# Side-chain changes in a minibinder against a bacterial gamma carbonic anhydrase family protein

Target, a bacterial gamma carbonic anhydrase family protein: MIRELGEKRPKIAESAFVSEAAYVVGDVEIGENSSVWPGAVLRAERFRIRIGSNSNIQDNCVVHAGFSDAEIGNNVTIAHGSMIHCARIGNHVFIGMHTVLNNQSEIDDFCMIGAYSMLKDHFKVPTRSLAVGIPVRIVRALNDQELERILSGSNFYVELAKEFKKSGL

Starting binder, 72 residues: GYEFSKNQRIAFRILDEFLDEARKKGDSKAKKAVLKAMRAIINNPELTEPERDDDEIRKFLEDMVKALASKQ

Structure prediction before any mutation:
């Protein structure tokens, strides 16, 4: 479902896929080939949600721009059940499932966040980092295999979204 | 933590453009070459150091991607 809130209207690129079982409301922009999967909620009643290209917001994720903007860059994977609350994510990032990004947290480019992780308010993950835990700590730089996974990881969802979109889902 | 150089960040922006083009065309060979180029620039910052502006970086990356694609 894609809904307006007053004059705040979602703007969704033609090639993007938004599941009929997702809920998208307010000032939301979604770039080319990005996808929003069943049960996901994107709610932007006072601030903006901006999602770049080739990114995927997987099943049951929540992105909320309640107190400041939420920004998600290009080639980002946000795995099942994650919460992005007023946070900024750069490009080529993998967010493991059931992860929480709290207010004003930031993740720079080429990062991997472990499943079941939590970023405190204002926490910043610098480029090329592996961060895990509750709350997260930066464990180390990504190795070559992890970089390869992130660099190729959004492709699966870009292709799968084309199949779902073609089927009218 | 790690910090990318100015030239690396310019290179990543250009390579993302190439990646988008390859995906739009369905060109799997070009897509793989672009990803290999990104990994190379991430691991070898010096590859972009001789270049002085965006146009020189773009030309270098075009040549690199073409070479990487031809090896597949």
């Amino acid at each position: 479902m894609i809904r307006e809130l007053g004059e705040k209207r979602p703007k969704i690129a033609e090639s993007a896929f938004v599941s009929e079982a997702a809920y998208v409301v307010g000032d939301v922009e979604i770039g080319e080939n990005s996808s929003v999967w069943p049960g996901a909620v994107l709610r932007a009643e006072r601030f903006r949600i901006r999602i770049g290209s080739n990114s995927n917001i997987q099943d049951n994720c929540v992105v909320h721009a309640g107190f400041s903007d939420a920004e998600i860059g290009n080639n980002v994977t946000i795995a099942h059940g994650s919460m992005i609350h007023c946070a900024r994510i750069g490009n080529h990032v993998f967010i493991g499932m059931h992860t929480v990004l709290n207010n004003q947290s930031e993740i720079d480019d080429f990062c991997m966040i472990g499943a079941y992780s939590m970023l405190k308010d204002h926490f910043k993950v610098p480029t090329r980092s592996l961060a895990v835990g509750i709350p997260v700590r930066i464990v180390r730089a990504l190795n070559d295999q992890e970089l390869e996974r992130i660099l190729s990881g959004s492709n699966f969802y870009v292709e799968l979204a084309k199949e779902f979109k073609k089927s009218g889902l | 933590g790690y910090e990318f150089s100015k030239n690396q960040r310019i290179a990543f922006r250009i390579l993302d453009e190439f990646l988008d083009e390859a995906r739009k065309k369905g060109d799997s060979k070009a897509k793989k070459a672009v990803l290999k180029a990104m990994r190379a620039i991430i691991n070898n910052p010096e590859l972009t150091e001789p270049e002085r502006d965006d146009d020189e970086i773009r030309k270098f990356l075009e040549d690199m991607v073409k070479a990487l694609a031809s090896k597949q």

The site on the target combines several loops with an adjacent helix. In the starting design, binder Y2 and F4, in a loop at the N-terminus, lie against target T127, and F4 also meets target F110. The binder's first helix places F12 on target F110 and directs D16, D20 and R23 toward a polar stretch that includes target H92, N54 and N75. Its second helix runs over target L147, L151 and N155 and reaches R128 and D144.

All structures here are computer models, and every effect on binding is predicted from them, with none measured. Each variant is built on, and compared with, the current lead, meaning the best design up to that point.

## 1. D20T

Binder D20, in the first helix, hydrogen-bonds to target N54. With threonine in its place, predicted affinity is higher, and the variant becomes the current lead.

T20 keeps the bond to N54, adds a backbone-mediated hydrogen bond with target N33, and rests against target E32 and S53. A likely reason for the gain is that threonine offers both a hydroxyl for bonding and a methyl for packing, while removing a negative charge near the acidic E32. Contacts also shift elsewhere: binder D16 gains a hydrogen bond to target N75, and binder Y2 loses one to target T127.

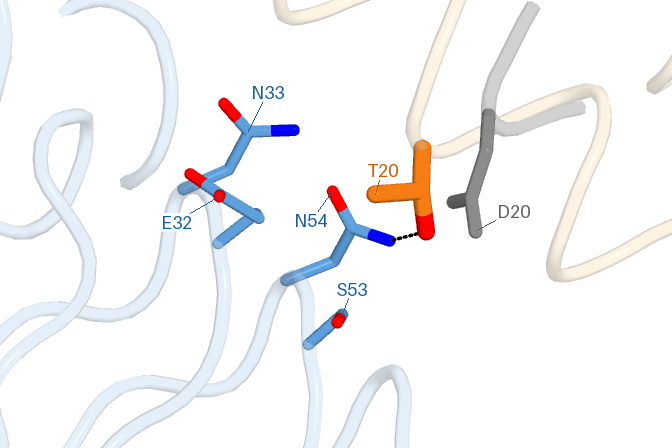
D20T beside target E32, N33, S53 and N54, with the old side chain in gray, the new one in orange and target residues in blue. Only one of the repeated predictions is pictured each time, with dashes for its possible hydrogen bonds; the discussion ignores those that don't recur across predictions.

## 2. F4Y/T20S

Binder F4 lies against target F110 and R128, while binder T20 contacts target E32, N33, S53 and N54. Changing them together to tyrosine and serine is predicted to be very harmful, and neither change is kept.

The variant cannot be placed reliably on the target, so there are no new contacts to interpret. Tyrosine may bring a hydroxyl into a nonpolar contact, and serine lacks the methyl that threonine can pack with. Either change, or both, could be responsible.

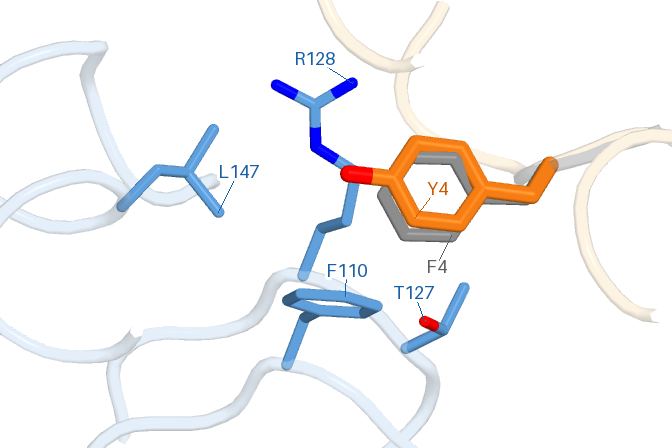
F4Y near target F110, T127, R128 and L147, with the variant superimposed on the earlier design's pose.

## 3. F4H

Histidine replaces binder F4, the loop residue that meets target F110 and R128. This variant is predicted to bind more weakly, so phenylalanine stays.

H4 still reaches both residues and also touches target T127, while farther along the interface binder R23 loses its hydrogen bond to target N54. The local contacts alone do not explain the decline. Possibly the polar imidazole costs more to remove from water and makes a poorer partner for the F110 ring.

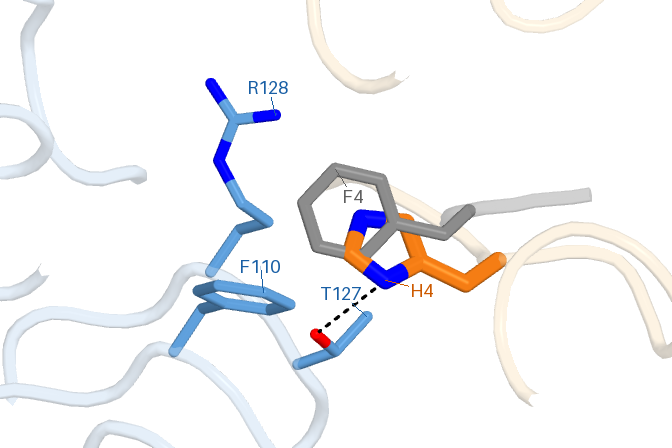
F4H with target F110, T127 and R128.

## 4. L35Q/I42Y

Both changes fall in the binder's second helix, where L35 only grazes target L151 and N155, and I42 sits against target F110 and L151. Predicted affinity is much higher for the pair, and both are carried into the current lead.

Q35 hydrogen-bonds to the backbone of target L151. Y42 lies against target F110, R128 and L147, and binder Y2 regains its backbone hydrogen bond with target T127. Glutamine plausibly turns a marginal nonpolar contact into a directed polar one, while the tyrosine ring may cover more of the surface between F110 and R128. Because the changes arrive together, the gain cannot be assigned to either.

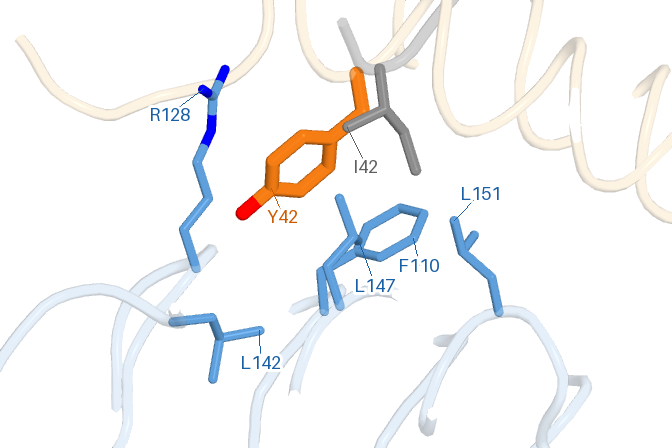
I42Y among target F110, R128, L142, L147 and L151.

## 5. D16N

Binder D16, in the first helix, hydrogen-bonds to target N74 and H92 and also lies against H92. Replacing its carboxylate with an amide is predicted to be very harmful, and the current lead is unchanged.

No dependable bound arrangement emerges for this variant. Asparagine is nearly the same size as aspartate, but it is neutral and trades an accepting oxygen for a donating NH2 group. The result suggests that target N74 and H92 need the acceptors or the charge of a carboxylate, and that matching its shape is not enough.

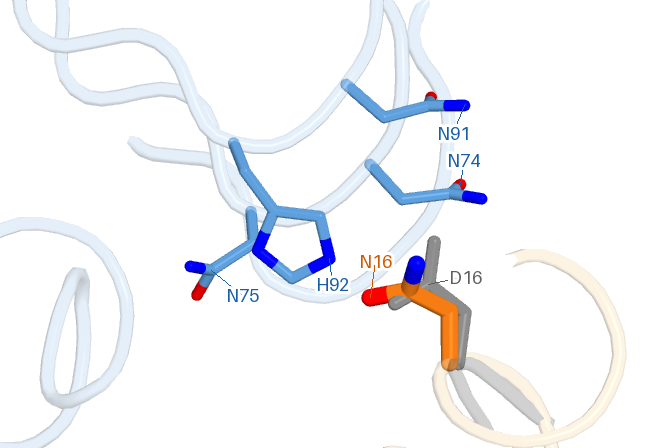
D16N near target N74, N75, N91 and H92, with the variant overlaid on the earlier design's pose.

## 6. F12Q

Binder F12 extends from the first helix to meet target F110. With glutamine here, the binder is predicted to bind far more weakly, and the change is dropped.

The modelled placement on the target becomes unreliable. A flexible, polar amide is probably a poor substitute for a phenyl ring against F110. Since binder F4 and Y42 contact that same residue, F12 may help hold together a shared hydrophobic cluster.

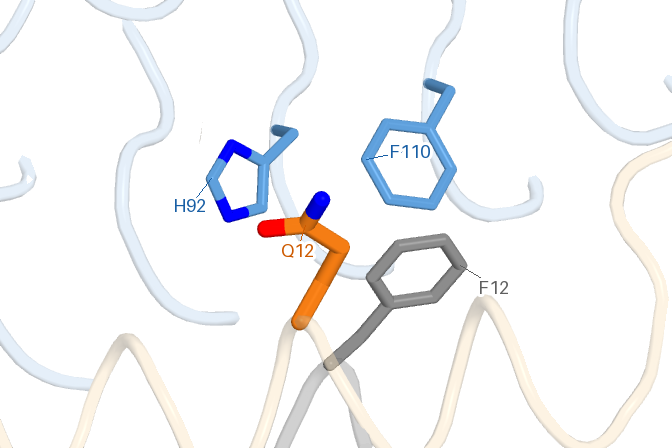
F12Q with target H92 and F110.

## 7. R23N

Binder R23 hydrogen-bonds to target N54, N75, S154 and N155, lies against N54 and V158, and makes a backbone-mediated hydrogen bond with target K162. Shortening it to asparagine is predicted to be harmless but no improvement, so the current lead keeps arginine.

N23 retains the bonds with N54 and K162 and the contact with V158, but gives up N75, S154 and N155. Elsewhere, binder K31 forms a salt bridge with target E159. That bridge may compensate, or the arginine's extra hydrogen bonds may contribute little once the cost of ordering and desolvating a long, charged side chain is paid.

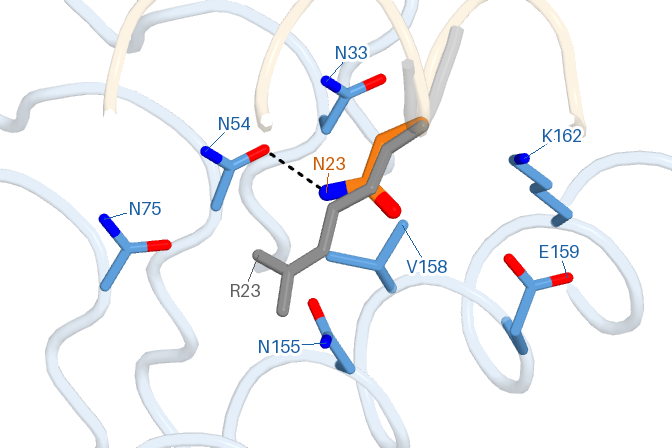
R23N among target N33, N54, N75, N155, V158, E159 and K162.

## 8. Y42W

Binder Y42, which covers target F110, R128 and L147, is enlarged to tryptophan. Predicted affinity is lower, and tyrosine is retained.

W42 keeps those contacts, reaches target L142 and hydrogen-bonds to target D144, and binder R9 now meets target T127. However, binder M38 loses contact with target L151, and binder Y2 loses its backbone bond with T127. The larger ring may gain its own contacts at the expense of the fit around it.

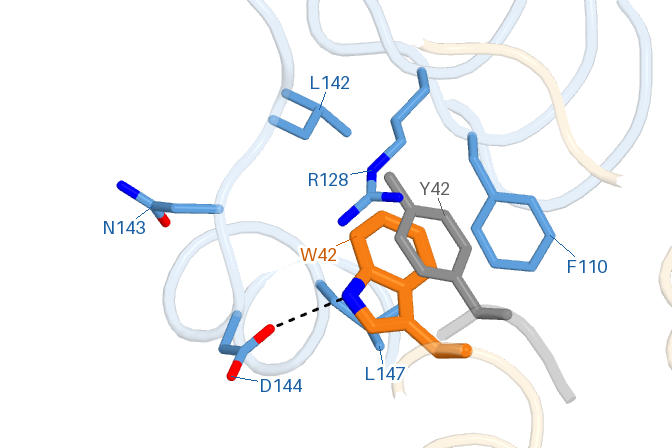
Y42W with target F110, R128, L142, N143, D144 and L147.

## 9. D16P

Proline replaces binder D16, the hydrogen-bonding partner of target N74 and H92. The change is predicted to be severely harmful and is not adopted.

As with D16N, the model settles on no trustworthy position for the binder. Proline lacks a backbone NH and may distort the first helix. It also removes the carboxylate, a loss common to both substitutions and the simplest explanation for their similar outcomes.

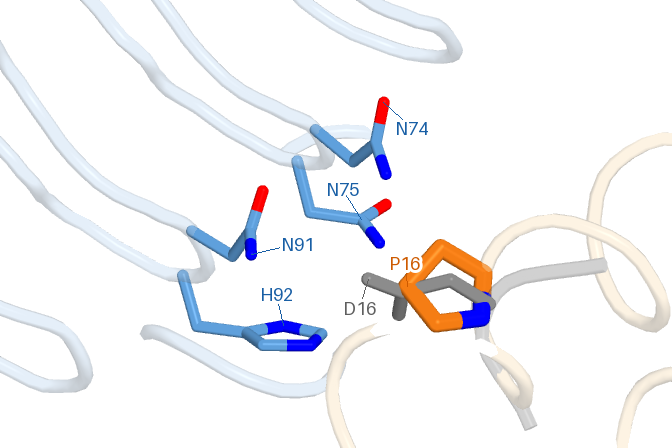
D16P near target N74, N75, N91 and H92.

## 10. Y42M

Methionine takes the place of binder Y42, whose ring lies against target F110, R128 and L147. The resulting binder is predicted to bind more weakly, so Y42 remains.

M42 still meets F110 and L147 but no longer reaches R128, and the backbone bond between binder Y2 and target T127 is again lost. A narrow, flexible chain probably covers this patch less well than a flat ring. Together with Y42W, this suggests that the site suits an aromatic side chain of tyrosine's size.

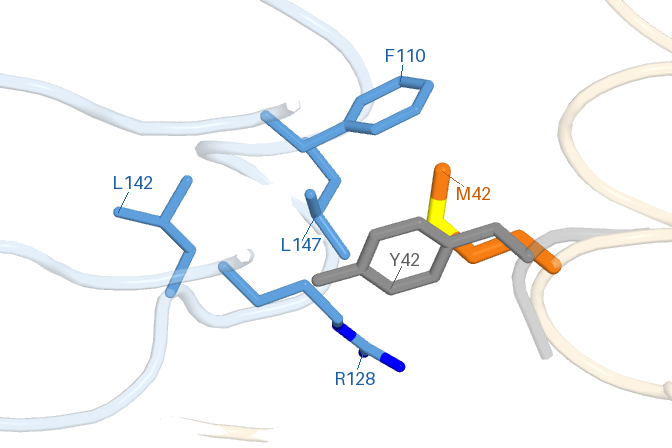
Y42M with target F110, R128, L142 and L147.

## 11. T20D

In the current lead, binder T20 rests against target E32 and makes hydrogen bonds with target N54 and, through the backbone, N33. When the original aspartate is restored, predicted affinity is much lower, and threonine stays.

D20 holds only the bond to N54. Nearby, binder R23 loses its contacts with target V158 and K162, although binder R39 gains one with target L151. This reversal agrees with the first variant in a different background, and supports the inference that a carboxylate is poorly suited to a position beside target E32.

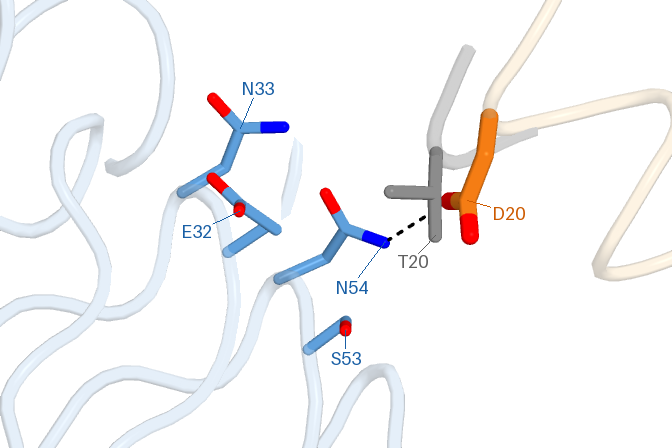
T20D beside target E32, N33, S53 and N54.

## 12. F4L

Binder F4, now in contact with target F110, T127 and R128, is changed to leucine. This is predicted to be helpful, and the variant becomes the current lead.

L4 touches the same target residues. Elsewhere, binder D16 comes to lie against target N74, and binder Y2 loses its backbone bond with T127, so that bond is evidently not required for a gain. The contacts offer no clear cause. Given the decline with histidine, nonpolar character probably matters more here than an aromatic ring, and leucine may fit the space more easily.

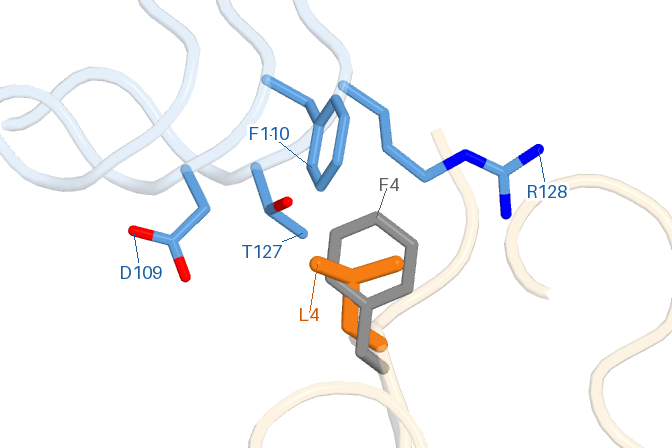
F4L with target D109, F110, T127 and R128.

## 13. R23L

Binder R23 at this stage hydrogen-bonds to target N54, S154 and N155, lies against N54 and V158, and has a backbone-mediated bond with target K162. With leucine in its place, the binder is predicted to bind more tightly, and the change is carried forward.

L23 makes no side-chain hydrogen bonds, yet keeps the packing against N54 and V158 and the backbone bond with K162. Binder T20 regains contact with target S53, while binder K31 loses contact with target N155. As R23N also suggested, the arginine's polar network appears dispensable. Leucine may supply the useful packing at a lower cost in desolvation and flexibility.

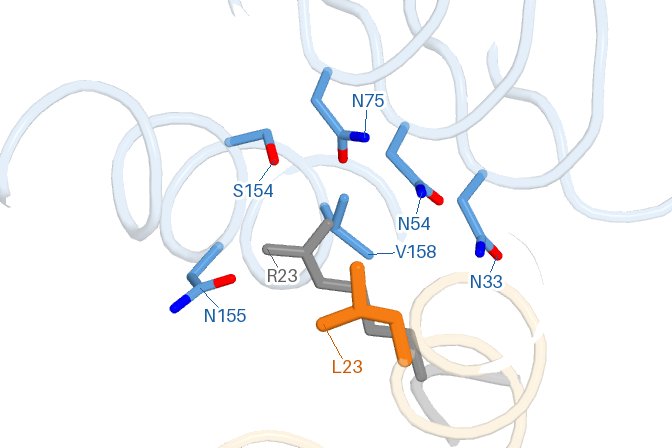
R23L among target N33, N54, N75, S154, N155 and V158.

## 14. L23N

Binder L23, which sits against target N54 and V158 and has the backbone bond with target K162, is changed to asparagine. Predicted affinity is about the same, and the current lead keeps leucine.

N23 hydrogen-bonds to N54 and preserves the V158 and K162 contacts, and the salt bridge between binder K31 and target E159 reappears. These polar interactions may offset the loss of nonpolar surface. Asparagine has now roughly matched both arginine and leucine, in different backgrounds, which suggests a tolerant position with no strict need for a hydrophobic side chain.

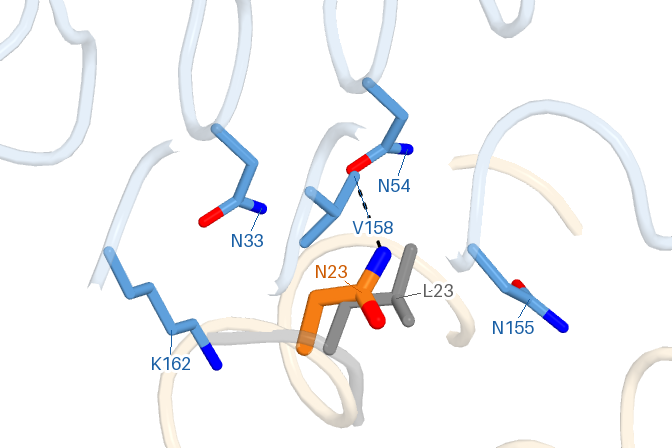
L23N with target N33, N54, N155, V158 and K162.

## 15. Y2L/M64L

Binder Y2 rests against target R128, whereas binder M64, in the third helix, has no persistent contact with the target. Changing both to leucine is predicted to be harmless, with no clear gain, and neither change is adopted.

L2 only brushes target T127, R128 and A141, and L64 likewise makes no lasting contact. The contact from Y2 may therefore be peripheral, although opposing effects of the two changes cannot be excluded.

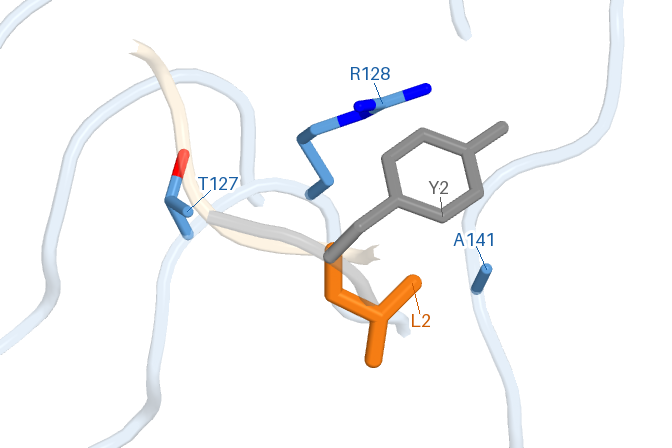
Y2L near target T127, R128 and A141.

## The resulting design

The best design overall is variant 13, which carries F4L/D20T/R23L/L35Q/I42Y. It is predicted to bind much more tightly than the starting binder, and its interface is modelled with confidence.

Final binder: GYELSKNQRIAFRILDEFLTEALKKGDSKAKKAVQKAMRAIYNNPELTEPERDDDEIRKFLEDMVKALASKQ

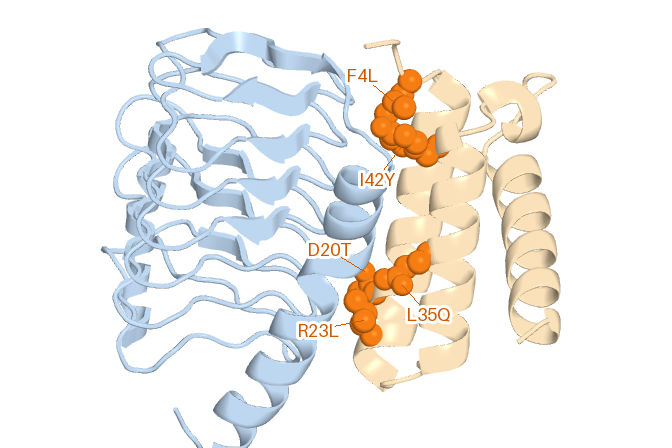
The whole final complex, with the target in pale blue, the binder in pale orange and the side chains that differ from the start as orange spheres.

## What the predictions favor at this site

The predictions favor a hydrophobic cluster around target F110, made from binder L4, F12 and Y42. Position 4 does best with leucine, position 12 prefers its phenyl ring to a polar amide, and position 42 suits tyrosine, which spans target F110, R128 and L147.

Along the polar loops, they favor aspartate at binder position 16, facing target N74, N75 and H92, and threonine at position 20, beside target E32, N33, S53 and N54. Binder position 23 is more permissive: leucine and asparagine both keep the contact with target V158, and arginine's extra hydrogen bonds bring no predicted advantage. Binder Q35 bonds to target N155 and the backbone of L151, though its predicted benefit is seen only together with I42Y. The final model also pairs binder R9 with target D108 and D109, binder K24 with target E32, and binder R39 with target E148, but no variant tests these salt bridges.

In the binder, the predictions argue against removing the carboxylate at position 16, placing one at position 20, using histidine at 4 or glutamine at 12, combining F4Y with T20S, and replacing Y42 with the bulkier tryptophan or the more flexible methionine.